# Changing an antibody Fv against ribonuclease VapC

The target is the bacterial ribonuclease VapC: MKILDSDHCIAILRGRLDLQMQVGATEDLAVTSVSVAELMHGANRSQRPADNLARLDVLLAALVILPFDEATARRFGVLKAALEKSGSPLHDMDLQIASIALENNAPLVTHNRRHFSRIENLTREDWLAE

The starting Fv (chains numbered sequentially, with H: for heavy, L: for light and no prefix for the target): VH: EVQLVESGGGLVQPGGSLRLSCAASGFDFLLYDMNWVRQAPGKGLEWVSWINFFGDNAYYADSVKGRFTISRDNAKNSLSLQMNSLRDEDTAVYYCARQTPPYFNYGMDVWGQGTTVTVSS VL: DIQMTQSPSSVSASVGDRVTITCRASQGIKSWLAWYQQKPGKAPKFLIYAASRLNSGVPSRFSGSGSGTDFTLTISSLQPEDFATYYCLQAYRRPWTFGGGTKVEIK

All structures here, and all calls on whether a change helps binding, are computed rather than measured.

## H:F53L

Put simply, H:F53L in CDR-H2 is predicted to make the antibody stick more tightly. Leucine rests against R55, as phenylalanine did, but H:L30 and H:L31 now reach that arginine too, while CDR-H3 gives up contacts with L29 and A25. The smaller side chain may let the neighboring loop settle closer. This mutant becomes the parent.

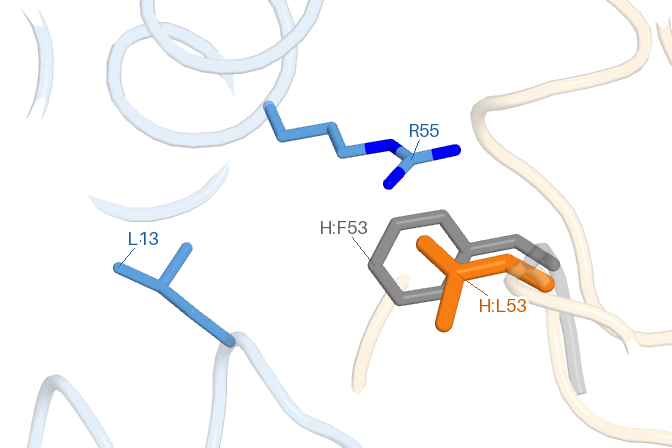
H:F53L beside L13 and R55, with the old binder laid onto the new pose (old side chain gray, new orange, target residues blue). These views use one predicted model apiece and draw its polar contacts as dashes; the text goes by what most predictions agree on, which may be fewer bonds.

## H:L31F

For H:L31F in CDR-H1, we'd expect weaker binding than the parent's. Leucine lies against A54 and R55 on a target helix. The phenylalanine cannot be placed reliably, so crowding by its ring is only a guess. The parent stays.

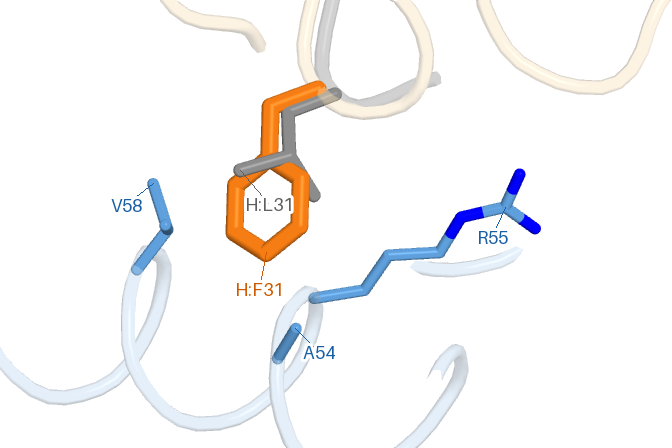
H:L31F near A54, R55 and V58, with the mutant laid onto the parent's pose.

## L:S31D

Predicted binding improves after L:S31D in CDR-L1. Serine hydrogen-bonds to the backbone of A25. Aspartate keeps that bond and also nestles against G24 and A25, while L:K30 trades a bond to the Q22 backbone for contact with V23. A closer fit to this target loop probably explains the gain, and the change is carried forward.

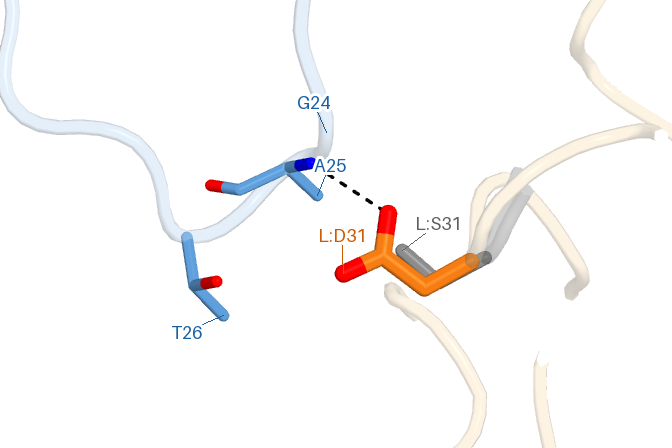
L:S31D with G24, A25 and T26.

## L:A50Y

The computed verdict on L:A50Y in CDR-L2 is a large loss. Alanine only grazes A25. Tyrosine makes fuller contact, but L:K30 loses V23 and L:D31 loses G24, suggesting that the bulky ring nudges the target loop away from CDR-L1. Alanine stays.

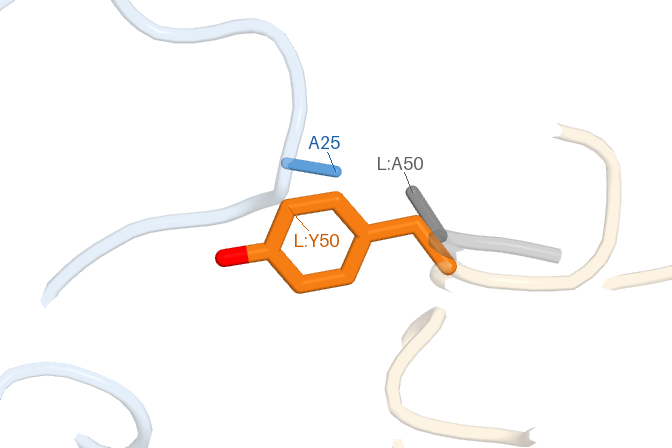
L:A50Y next to A25.

## L:D31S and L:R94K

Pairing L:D31S with L:R94K in CDR-L3 draws a strongly unfavorable prediction. Back as serine, position L:31 merely brushes A25, without the hydrogen bond or the G24 contact. Lysine preserves arginine's salt bridge to D18. The earlier result for L:S31D makes the reversal a likely contributor, though lysine may cost something too. Neither change is kept.

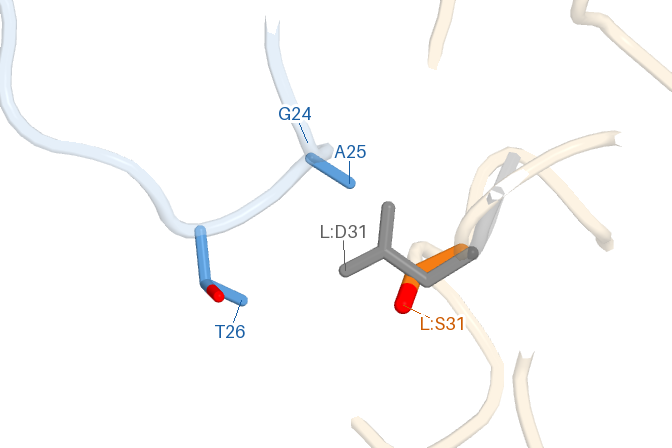
L:D31S with G24, A25 and T26.

## L:K30E and L:W32Q

In short, L:K30E with L:W32Q is predicted to loosen the antibody's hold greatly. In the parent's CDR-L1, lysine touches V23 and G24, while tryptophan covers Q20, G24 and A25 and hydrogen-bonds to the backbones of Q20 and V23. Neither replacement has a trustworthy modelled position, and the charge reversal cannot be separated from the loss of the ring. The parent stands.

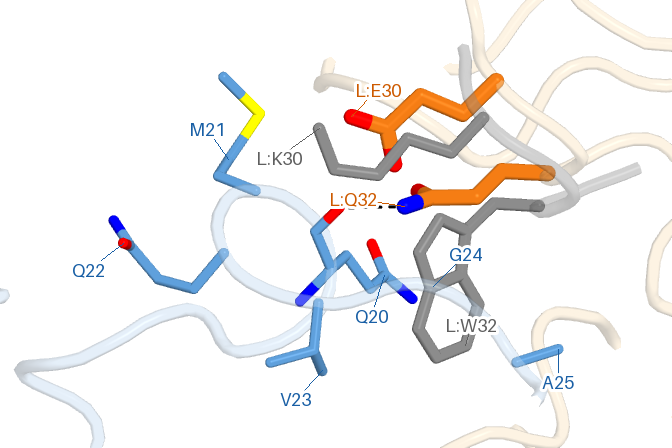
L:K30E and L:W32Q along the target stretch from Q20 to A25.

## H:F54W

For H:F54W in CDR-H2, we'd expect binding on par with the parent's. Phenylalanine contacts L13, R14 and R55, whereas tryptophan lies along A54, R55 and V58. New contacts appear elsewhere, including a salt bridge from H:D56 to R55, but CDR-H1 loses packing against A54 and R55. These shifts seem to cancel, and phenylalanine stays.

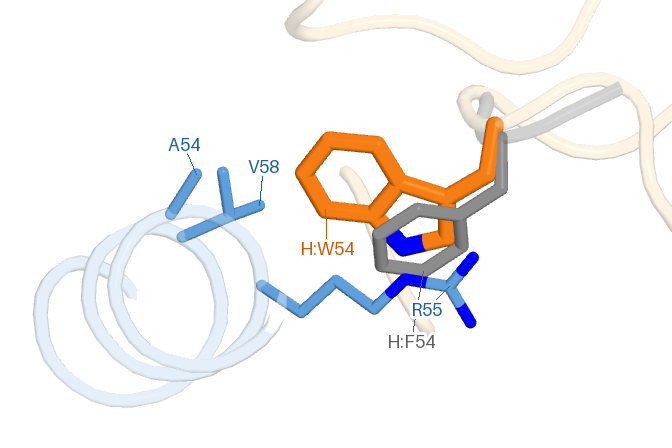
H:F54W near A54, R55 and V58, with the old binder laid onto the new pose.

## H:P102L

Modelled binding deteriorates sharply after H:P102L in CDR-H3. Proline sits against V58, but leucine finds no lasting partner, and both H:L30 and H:Y103 lose packing against R55. Proline restricts the backbone, so it may hold this loop in a shape that suits the target. The parent keeps it.

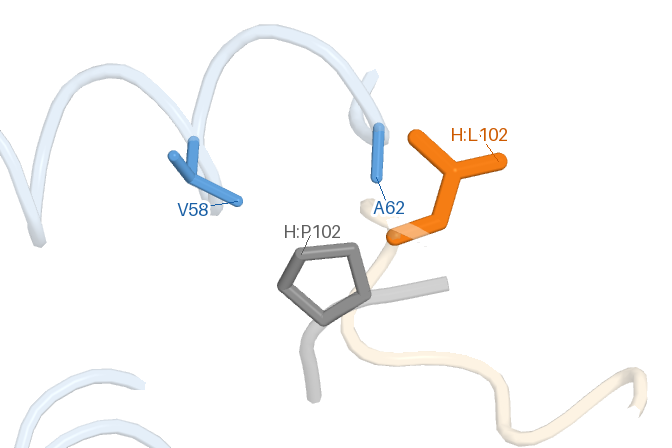
H:P102L near V58 and A62.

## L:W32I

For L:W32I, the predicted verdict is a large loss. Of tryptophan's contacts, isoleucine retains only the packing against Q20. The hydrogen bonds to the target backbone vanish, and L:R93 lets go of M21. Being hydrophobic is apparently not enough here: isoleucine has neither the broad face of the indole ring nor its NH donor. Tryptophan stays.

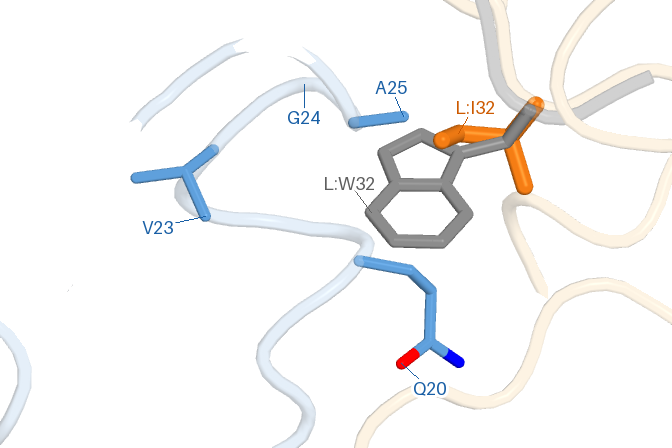
L:W32I with Q20, V23, G24 and A25.

## H:Y103V

The computed call on H:Y103V in CDR-H3 is favorable. Tyrosine touches I12, L13, R55, V58 and L59 and hydrogen-bonds to the R55 backbone. Valine instead sits among L19, L59, A62 and L63. Meanwhile, H:W50 reaches G15, H:N52 bonds to the R14 backbone and H:L30 meets D51.

A compact, nonpolar side chain plausibly fits this hydrophobic patch while letting the other heavy-chain loops approach. This mutant is the new parent.

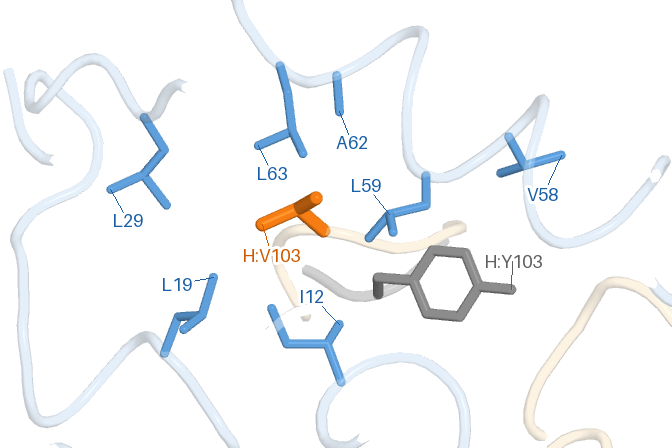
H:Y103V among I12, L19, L29, V58, L59, A62 and L63.

## H:L31N and L:D31N

Put simply, H:L31N with L:D31N is expected to make the antibody stick far less tightly. On the heavy chain, asparagine keeps leucine's contact with V58 but loses A54 and R55. On the light chain, it still bonds to the A25 backbone but lacks aspartate's charge and its contact with G24. Either change, or both, could be responsible, and neither is kept.

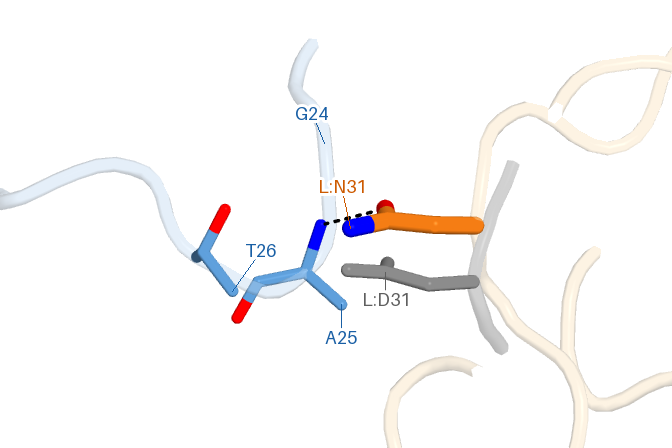
L:D31N with G24, A25 and T26.

## H:N105L and L:Y92R

With H:N105L in CDR-H3 and L:Y92R in CDR-L3, we'd expect binding much like the parent's. Position H:105 bonds to Q20 through its own backbone, so leucine can preserve that link while adding some packing. Arginine keeps tyrosine's contact with M21 and swaps packing against Q20 for hydrogen bonds to the backbones of both. H:V103 loses L59, which may offset these additions. The parent is unchanged.

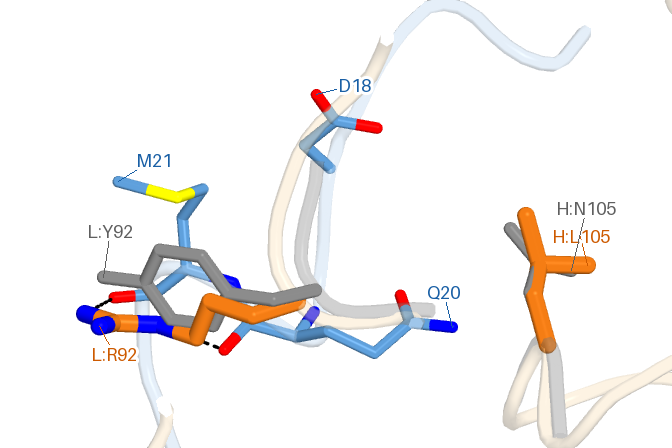
H:N105L and L:Y92R near D18, Q20 and M21.

## H:D56G

Predicted binding falls steeply after H:D56G in CDR-H2. Aspartate only skims R14 and R16, and glycine makes no stable contact, so direct interactions hardly explain the size of the drop. Elsewhere, H:W50 loses G15, H:V103 loses L63 and the H:L53 backbone loses its bond to R55. Glycine may make the loop too flexible, or the negative charge may matter near these arginines. Aspartate stays.

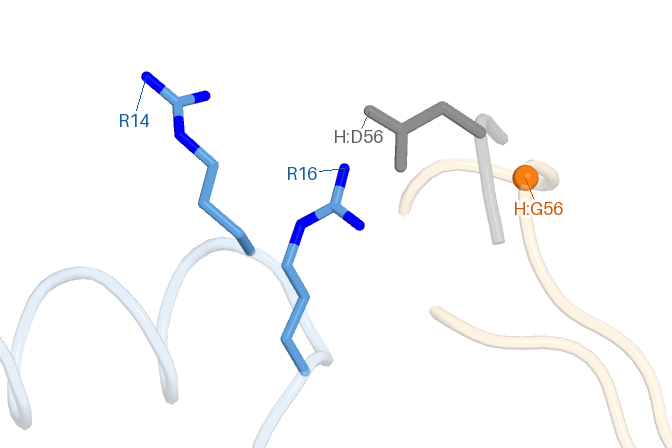
H:D56G near R14 and R16.

## L:A91L and L:Y92L

The computed verdict on L:A91L with L:Y92L, both in CDR-L3, is a gain. Where alanine scarcely reached Q20, L:L91 hydrogen-bonds to it through its own backbone. L:L92 keeps tyrosine's contact with M21 but gives up Q20, which H:F104 now touches. H:V103 also exchanges L19 and L63 for I12 and L29. The pair may reseat the loops around Q20, though neither change can be credited alone. Both are kept.

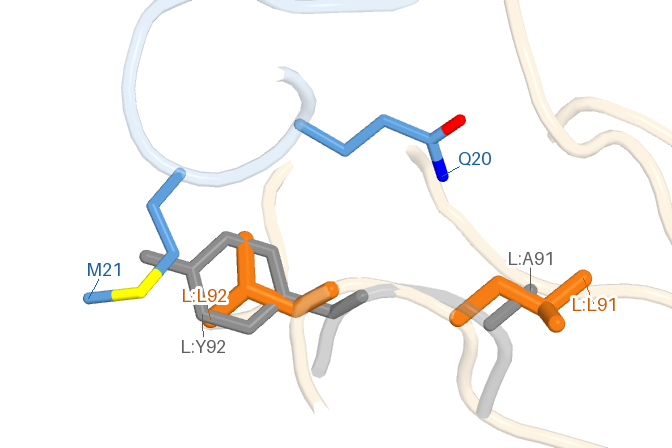
L:A91L and L:Y92L with Q20 and M21.

## The final design

The best design in the series combines H:F53L, H:Y103V, L:S31D, L:A91L and L:Y92L. It is predicted to bind far better than the starting Fv, and its interface is modelled with confidence.

Its sequence: VH: EVQLVESGGGLVQPGGSLRLSCAASGFDFLLYDMNWVRQAPGKGLEWVSWINLFGDNAYYADSVKGRFTISRDNAKNSLSLQMNSLRDEDTAVYYCARQTPPVFNYGMDVWGQGTTVTVSS VL: DIQMTQSPSSVSASVGDRVTITCRASQGIKDWLAWYQQKPGKAPKFLIYAASRLNSGVPSRFSGSGSGTDFTLTISSLQPEDFATYYCLQLLRRPWTFGGGTKVEIK

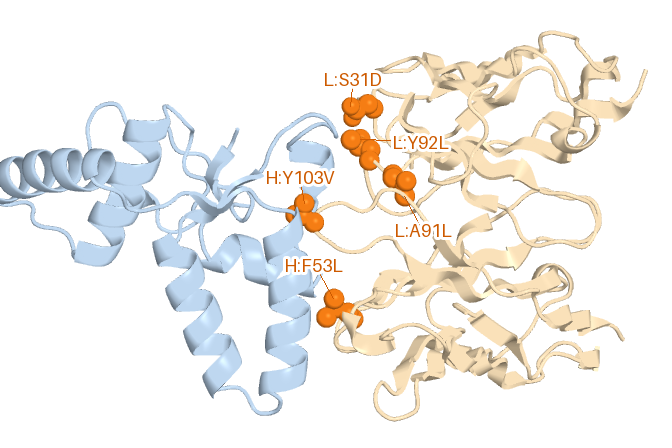
The final complex, with the target pale blue, the binder pale orange and the side chains that differ from the start as orange spheres.

## What VapC wants from a binder

At the hydrophobic patch around I12, L29, L59 and A62, the predictions favor compact valine over tyrosine at H:103. Beside it, they favor proline at H:102, and H:F104 lays its ring against L19, Q20, V23 and L29.

Along Q20 to A25, they favor side chains that both cover the target backbone and hydrogen-bond to it: tryptophan at L:32 and aspartate at L:31. Leucines at L:91 and L:92, taken as a pair, suit Q20 and M21.

Around R14 and R55, they favor leucine over phenylalanine at H:31 and H:53, and accept either phenylalanine or tryptophan at H:54. They also favor keeping aspartate at H:56, which forms a salt bridge with R14 in the final model.

The predictions argue against a bulky ring at L:50, a smaller aliphatic residue at L:32, glycine at H:56 and leucine at H:102. Across the site, they seem to reward side chains that fit while leaving the neighboring loops in contact with the target.